A helical minibinder on ribonuclease VapC

The binder covers a patch of ribonuclease VapC made of a proline-containing loop, the helix that follows it, and a second helical stretch bearing both acidic and basic side chains. The binder itself is a 64-residue chain with four helices.

Target sequence: MIVLDTSALLDFLIGRPQKPRLLSRIAEDADLHAPHLIDVEALHALGRLVRTGVVSPERAAEARADAGSLTITRYPLGAMADRVWALRDNLSAYGASFVALAEALAAPLVTCDRRLARVSRHYVDVEAF

Starting binder sequence: SERLENIVKLISDPDFTSKLDELVDSGASNEEMVAVLKEFKEEFSKTYPIIGEIIQGMIDELQQ

Predicted complex (target, then binder):
Amino acid sequence: MIVLDTSALLDFLIGRPQKPRLLSRIAEDADLHAPHLIDVEALHALGRLVRTGVVSPERAAEARADAGSLTITRYPLGAMADRVWALRDNLSAYGASFVALAEALAAPLVTCDRRLARVSRHYVDVEAF
Amino acid sequence: SERLENIVKLISDPDFTSKLDELVDSGASNEEMVAVLKEFKEEFSKTYPIIGEIIQGMIDELQQ
Repeated sequence: MIVLDTSALLDFLIGRPQKPRLLSRIAEDADLHAPHLIDVEALHALGRLVRTGVVSPERAAEARADAGSLTITRYPLGAMADRVWALRDNLSAYGASFVALAEALAAPLVTCDRRLARVSRHYVDVEAF
Repeated sequence: SERLENIVKLISDPDFTSKLDELVDSGASNEEMVAVLKEFKEEFSKTYPIIGEIIQGMIDELQQ
């Protein structure tokens, strides 16, 4: 069981050859969890990668199709709102949503975001890639 | 999906994952990674054309 953040989801879907341990970590764990807002942020972040030329439109289309096939248990923000608010001095509402979920599930947070990882380690077990 | 199954098959291949780990740990350039990926693409494409396409996607990303 892991909580997957947007950065790790995108790097897995793109299949970044620079992060083979991330790819294996996600592929071996069938029990993936995230807040619903991962879907909106993933589209926003992927769109930015296409506009800046980092990812081709064709690669992005493949990543979106693969995201549709990937089973992720999703959670509404309302279930975590009080904890997200309590974390506001140290984390954005987005980052706090992932941390609050990881706390609630007693599961590690898997991320490629080094700034999120550094702060989140104060609250939960973090696997940074 | 068939594509996800083939991604898992690729990253479960110990030669592929071990070689990529080696390249990452050594600080290999994009050109060095592309050269190795082309070798794997040729080998996998003999049996698994979809894996060959997945590897081509990795190559294309490294060359942008």

Each round edits the parent, meaning the best binder so far, and is compared with it. All structures and binding effects here are computed, not measured, and may be mistaken.

Round 1. Leu20 to Pro with Leu62 to Phe comes out behind in the prediction. In the parent, both leucines lie against the target's Pro17, with Leu20 also reaching Pro20 and Leu62 reaching Gln18. The variant has no reliable placement on the target. Proline may disturb the binder's second helix, or phenylalanine may crowd the loop.

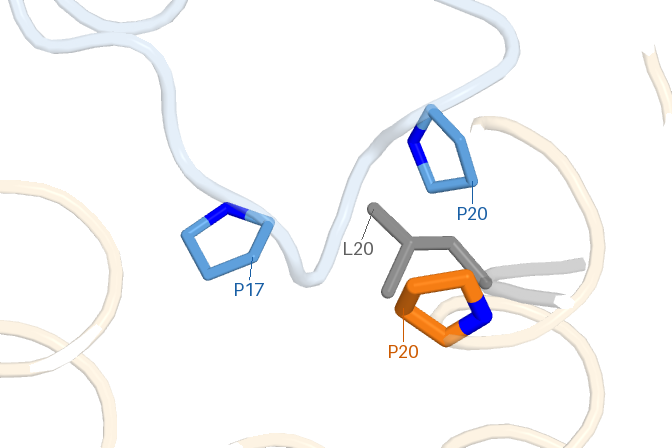
Leu20 to Pro, overlaid on the parent's pose near target Pro17 and Pro20, with the old side chain gray, the new one orange and target residues blue. The close-ups each come from a single predicted structure, whose polar contacts are dashed; only those that persist from model to model count as bonds in the text.

Round 2. With Leu4 to Thr and Leu62 to Met, predicted affinity falls. The parent's Leu4 rests on target Asp66, Ser69 and Leu70, while its Leu62 covers the loop. The new complex is too uncertain to read. Threonine offers less nonpolar surface and methionine is more flexible, so either could loosen the fit.

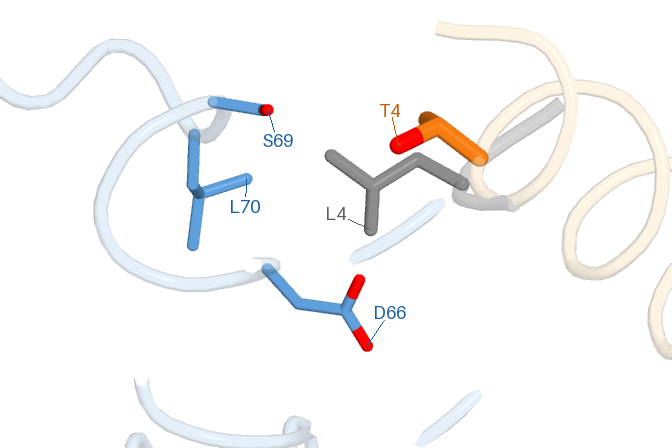
Leu4 to Thr, overlaid on the parent's pose beside target Asp66, Ser69 and Leu70.

Round 3. Leu20 to Arg with Met33 to Tyr is predicted to impair binding. Both original side chains touch the target's Pro17, whose ring makes a natural partner for aliphatic groups. A charge and a bulky phenol plausibly suit it less well, although no dependable pose emerges to show this.

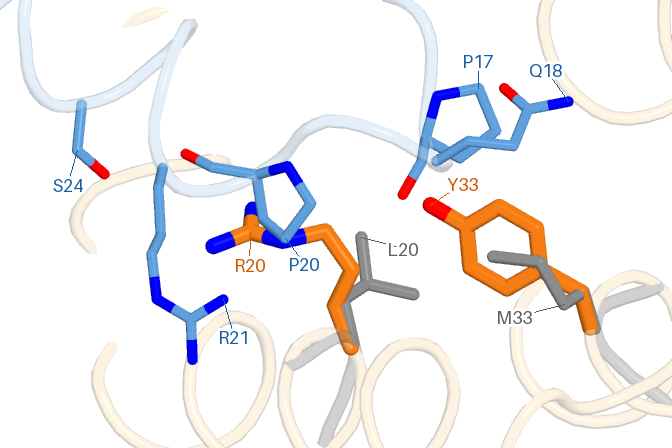
Leu20 to Arg and Met33 to Tyr, overlaid on the parent's pose near target Pro17, Gln18 and Pro20.

Round 4. The variant carrying Arg3 to Lys and Met33 to Lys is predicted to bind worse. The parent's Arg3 forms salt bridges with target Glu62 and Asp66. Lysine keeps the charge but lacks the broad guanidinium group, and at position 33 it brings a charge toward the target's Pro17. The pose is uncertain, and either edit could be responsible. The starting design is still the parent.

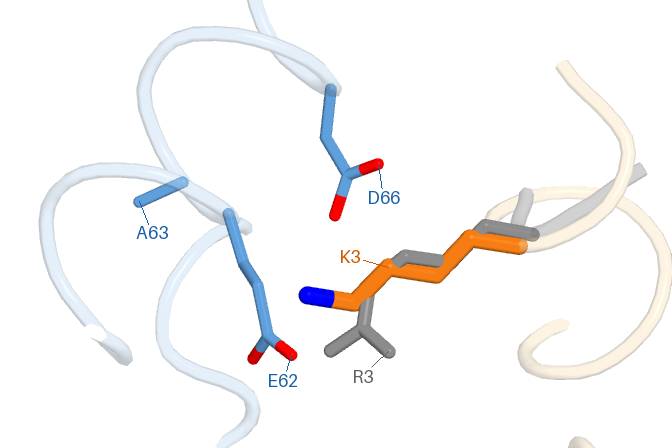
Arg3 to Lys, overlaid on the parent's pose beside target Glu62 and Asp66.

Round 5. Gly57 to Ala with Glu61 to Leu raises predicted affinity greatly. Where glycine only grazed the target's Arg59, Ala57 packs against it and makes a backbone hydrogen bond. Position 61 gives up salt bridges to target Arg16 and Arg59 and settles on Ile14 instead. Exposed ion pairs often contribute little in water, so burying nonpolar surface may be the better bargain, and alanine may also steady the helix. Both edits pass into the new parent, their separate shares unknown.

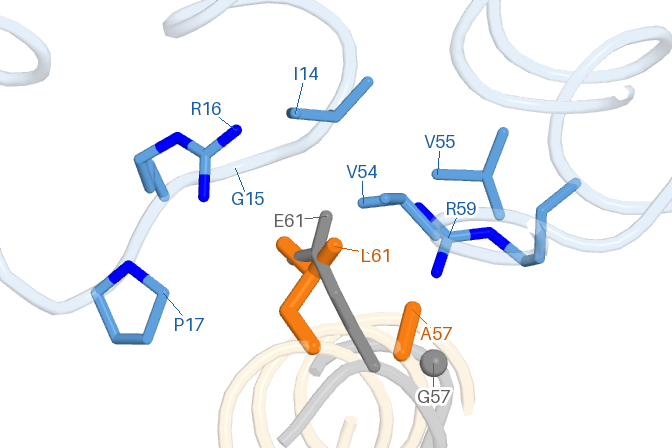
Glu61 to Leu and Gly57 to Ala, with target Ile14, Arg16, Pro17 and Arg59.

Round 6. Leu4 to Tyr with Ile7 to Leu comes out far behind in the prediction. In this parent, Leu4 fits against target Phe12, Ser69 and Leu70, and Ile7 lightly brushes Phe12 and Asp66. The variant cannot be placed with confidence. Together with round 2, this hints that leucine's size and nonpolar character suit position 4, though neither round changes it alone.

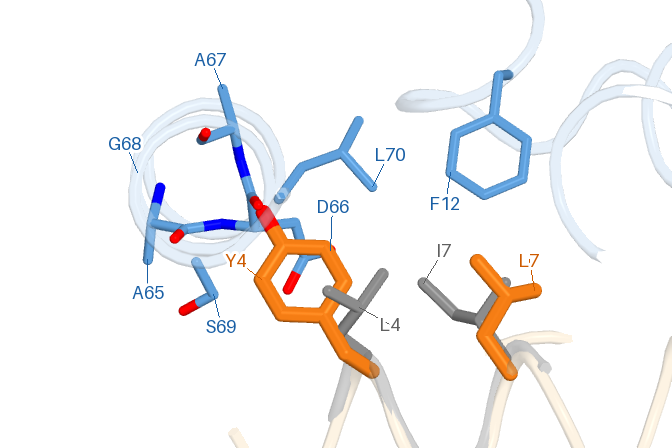
Leu4 to Tyr and Ile7 to Leu, overlaid on the parent's pose near target Phe12, Asp66, Ser69 and Leu70.

Round 7. Thr17 to Arg is predicted to improve binding. Threonine scarcely reached target Pro20 and Ser24, whereas the longer arginine hydrogen-bonds to Ser24 and forms a salt bridge with Glu28. Elsewhere, the binder's Val8 gains contact with target Ala27, and its Asp21 loses a salt bridge to target Arg21. The new polar contacts probably help, perhaps along with the shift in packing. Arg17 is carried forward.

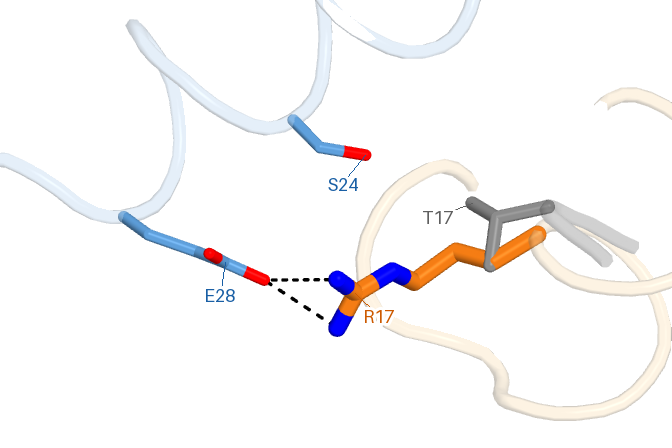
Thr17 to Arg, with target Ser24 and Glu28.

Round 8. Predicted affinity falls sharply with Met58 to Asp and Leu61 to Glu. The parent's Met58 lies over target Gly15 and Pro17, and its Leu61 over Ile14 and Pro17. No trustworthy pose remains. Carboxylates are costly to strip of water, which probably makes them poor covers for this patch despite the target's nearby arginines.

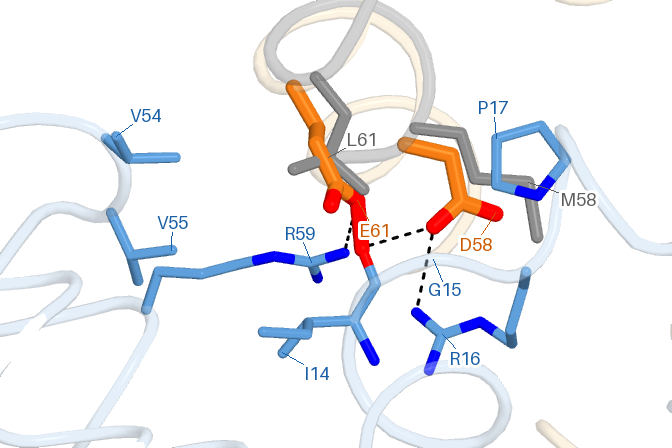
Leu61 to Glu and Met58 to Asp, with target Ile14, Gly15, Arg16 and Pro17.

Round 9. Leu20 to Phe with Leu62 to Asp is predicted to bind far worse. The edits remove the leucines that meet target Pro20 and the Pro17–Gln18 stretch, respectively, and the modelled placement becomes unreliable. Aspartate is a poor substitute for a packing side chain, and phenylalanine may be the wrong shape, but their effects cannot be separated.

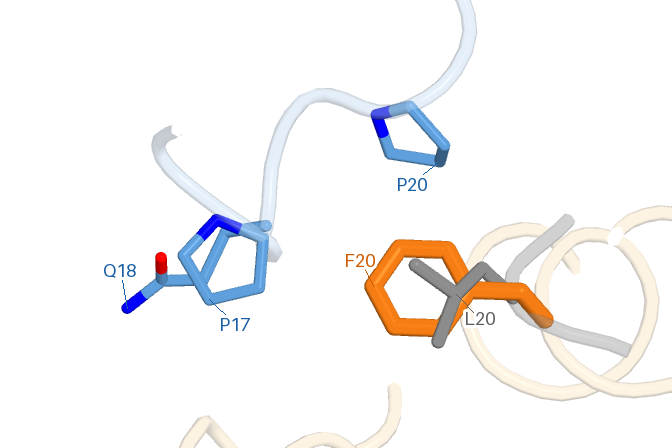
Leu20 to Phe, overlaid on the parent's pose near target Pro17, Gln18 and Pro20.

Round 10. Phe16 to Tyr together with Asp21 to Gln lowers predicted affinity. Binder position 16 has no persistent target contact with either ring. Asp21 rested against the target's Arg21, but glutamine keeps no stable contact, and the binder sits differently. Losing a negative charge beside arginine may matter, as may an added hydroxyl within the binder's own fold.

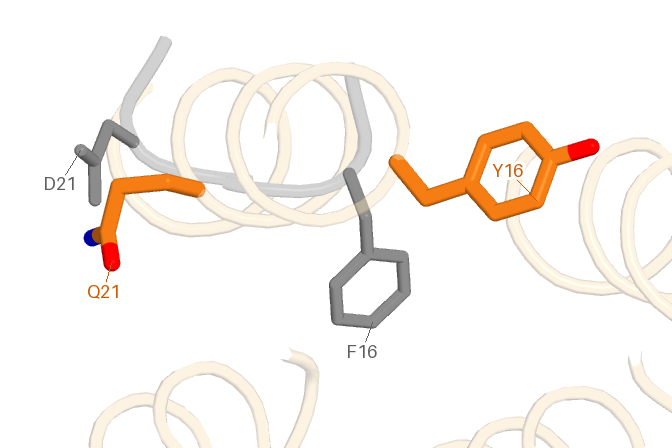
Asp21 to Gln and Phe16 to Tyr, with the parent laid onto the new pose and no target residue near enough to draw.

Round 11. Leu37 to Ile with Leu61 to Phe is predicted to impair binding severely. The binder's Leu37 touched target Pro17, a contact its isomer does not hold. Phe61 keeps target Ile14 but exchanges Pro17 for Arg16. Both edits thus uncover the same proline, a likely reason for the loss.

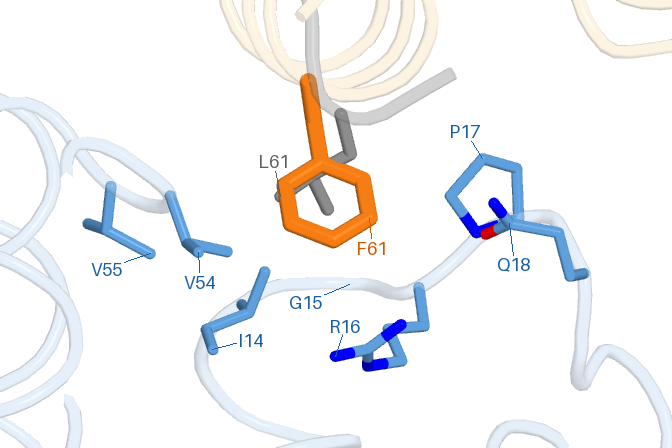
Leu61 to Phe, with target Ile14, Arg16 and Pro17.

Round 12. The pair Ile11 to Val and Asp21 to Phe comes out ahead in the prediction. Ile11 packed against target Leu23, Ser24 and Ala27; the smaller valine keeps Leu23 and makes a backbone hydrogen bond to Ser24. Phe21 spans target Pro20 as well as Arg21, and an aromatic face suits both a proline ring and an arginine. These gains apparently outweigh the loss of the salt bridge from the binder's Arg17 to target Glu28. Both edits join the parent.

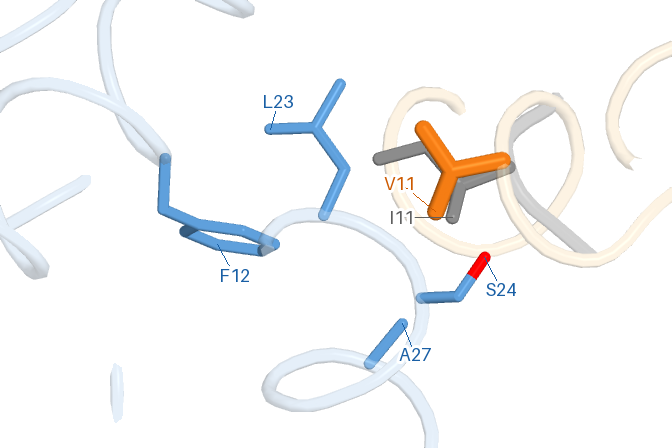
Ile11 to Val, with target Leu23, Ser24 and Ala27.

Round 13. On its own, Met58 to Arg causes a steep fall in predicted affinity. Methionine packed on target Gly15 and Pro17, which arginine only skims. The binder's Ile7 also loses target Phe12, and its Leu61 loses Pro17. Since acid in round 8 and base here both fare badly, the position seems to need uncharged packing.

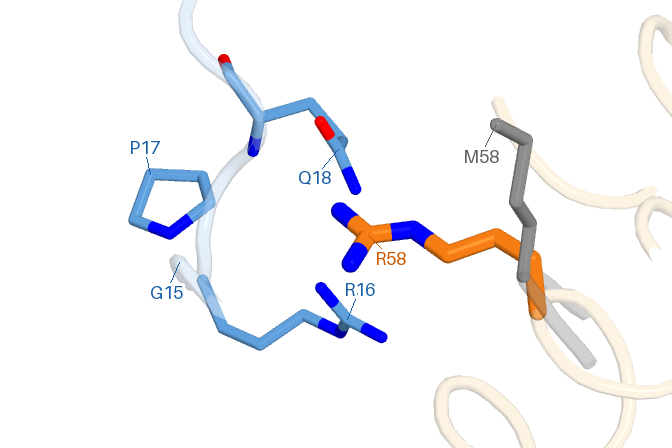
Met58 to Arg, with the parent laid onto the new pose near target Gly15, Arg16 and Pro17.

Round 14. Phe21 to Gln leaves the design far behind in the prediction. The ring's contacts with target Pro20 and Arg21 disappear, glutamine finds no lasting partner, and the pose changes, as in round 10. This single edit suggests that the ring helps hold the binder in place, although it does not settle how much of round 12's gain came from it.

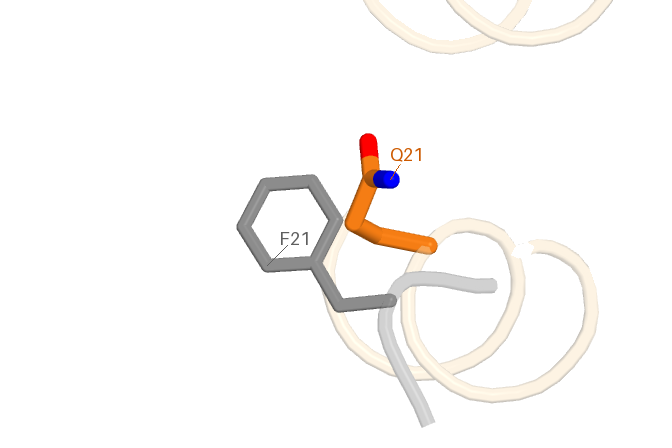
Phe21 to Gln, with the parent laid onto the new pose and no target residue near enough to draw.

Round 15. With Ser1 to Met and Leu61 to Glu, the binder is predicted to bind much worse. Its Ser1 made only glancing contact with target Asp66 and Ser69, whereas Leu61 covered Ile14 and Pro17. The variant has no convincing pose. Glutamate is the likelier culprit, given rounds 5 and 8, but it is not tested alone.

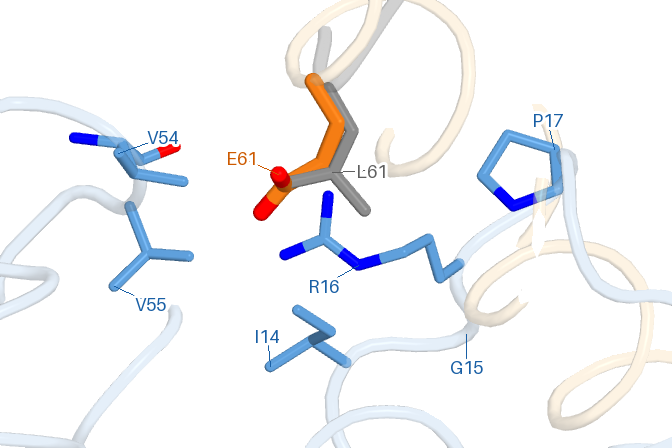
Leu61 to Glu, overlaid on the parent's pose near target Ile14, Arg16 and Pro17.

Round 16. Glu53 to Gln with Leu61 to Met is predicted to impair binding. Met61 preserves leucine's contacts with target Ile14 and Pro17. However, Gln53 loses glutamate's faint contact with target Arg59, and the binder's Ala57 no longer packs there. Weaker attraction to that arginine or methionine's extra flexibility could account for the result.

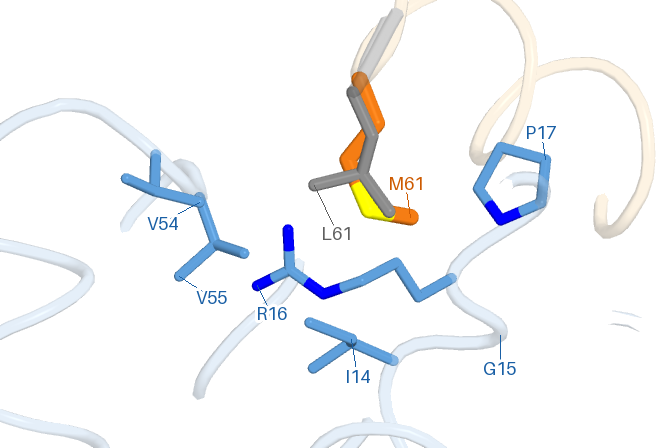
Leu61 to Met, with target Ile14, Arg16 and Pro17.

Round 17. Ser1 to Met with Ile7 to Tyr brings a large drop in predicted affinity. Met1 keeps none of serine's light contacts. The parent's Ile7 packs on target Phe12, but Tyr7 meets Ala27 in an altered pose. The ring may be too bulky for the original site, though Met1, also present in round 15, cannot be cleared.

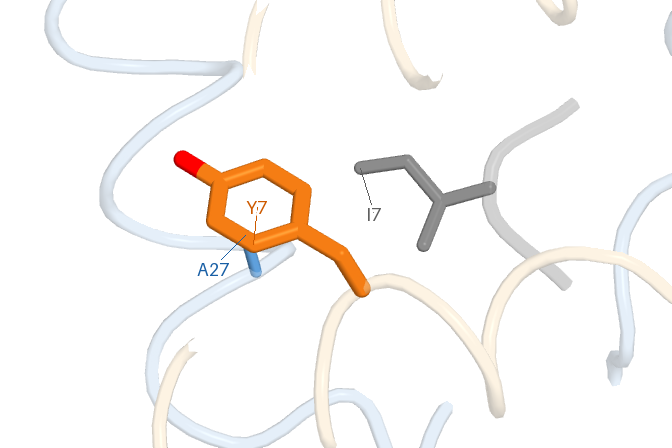
Ile7 to Tyr, with the parent laid onto the new pose near target Ala27.

Round 18. Leu61 to Phe alone is predicted to bind worse. As in round 11, the ring keeps target Ile14 and trades Pro17 for Arg16, suggesting that shape matters here as well as hydrophobicity. The milder loss hints that Leu37 to Ile added harm in that round, although the parents differ.

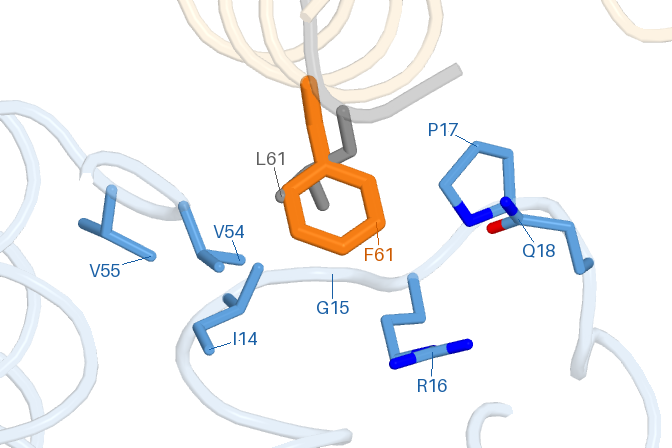
Leu61 to Phe, with target Ile14, Arg16 and Pro17.

The best design is the one from round 12, carrying Ile11 to Val, Thr17 to Arg, Asp21 to Phe, Gly57 to Ala and Glu61 to Leu. It has a confidently modelled interface and is predicted to bind far better than the start.

Final binder sequence: SERLENIVKLVSDPDFRSKLFELVDSGASNEEMVAVLKEFKEEFSKTYPIIGEIIQAMIDLLQQ

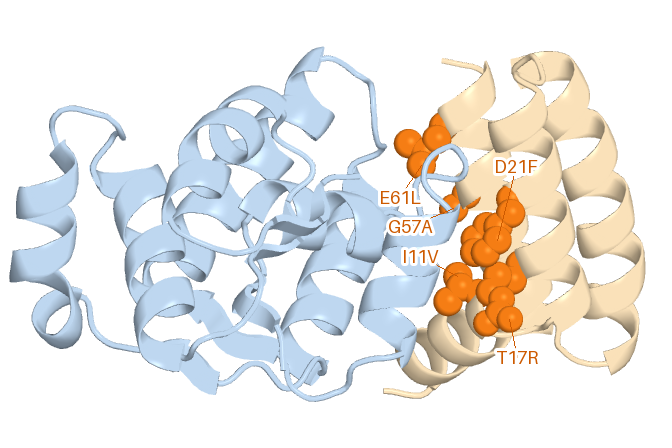
The final complex, with the target pale blue, the binder pale orange and side chains that differ from the start shown as orange spheres.

The predictions favor a close, nonpolar cover over the target's surface from Ile14 to Pro20. On the binder, Met58 and Leu61 have the most direct support, joined by Leu20, Val24, Met33 and Leu62. They also favor an aromatic ring at binder position 21, against target Pro20 and Arg21, and go with a small alanine at 57, beside target Arg59. Aliphatic side chains at binder positions 4, 7, 8 and 11 cover target Phe12, Leu23, Ala27 and Leu70, though their individual contributions remain unresolved.

Charges appear most useful around this core, where the binder's Arg3 pairs with target Glu62 and Asp66, and its Asp25 with target Arg21. Arginine at binder position 17 is favored when introduced, although its contacts do not persist in the final model. The predictions argue against charge at binder positions 58 and 61, glutamine at 21 and phenylalanine at 61. Less certainly, they disfavor replacing Leu20 or Leu62, or putting tyrosine at 4 or 7.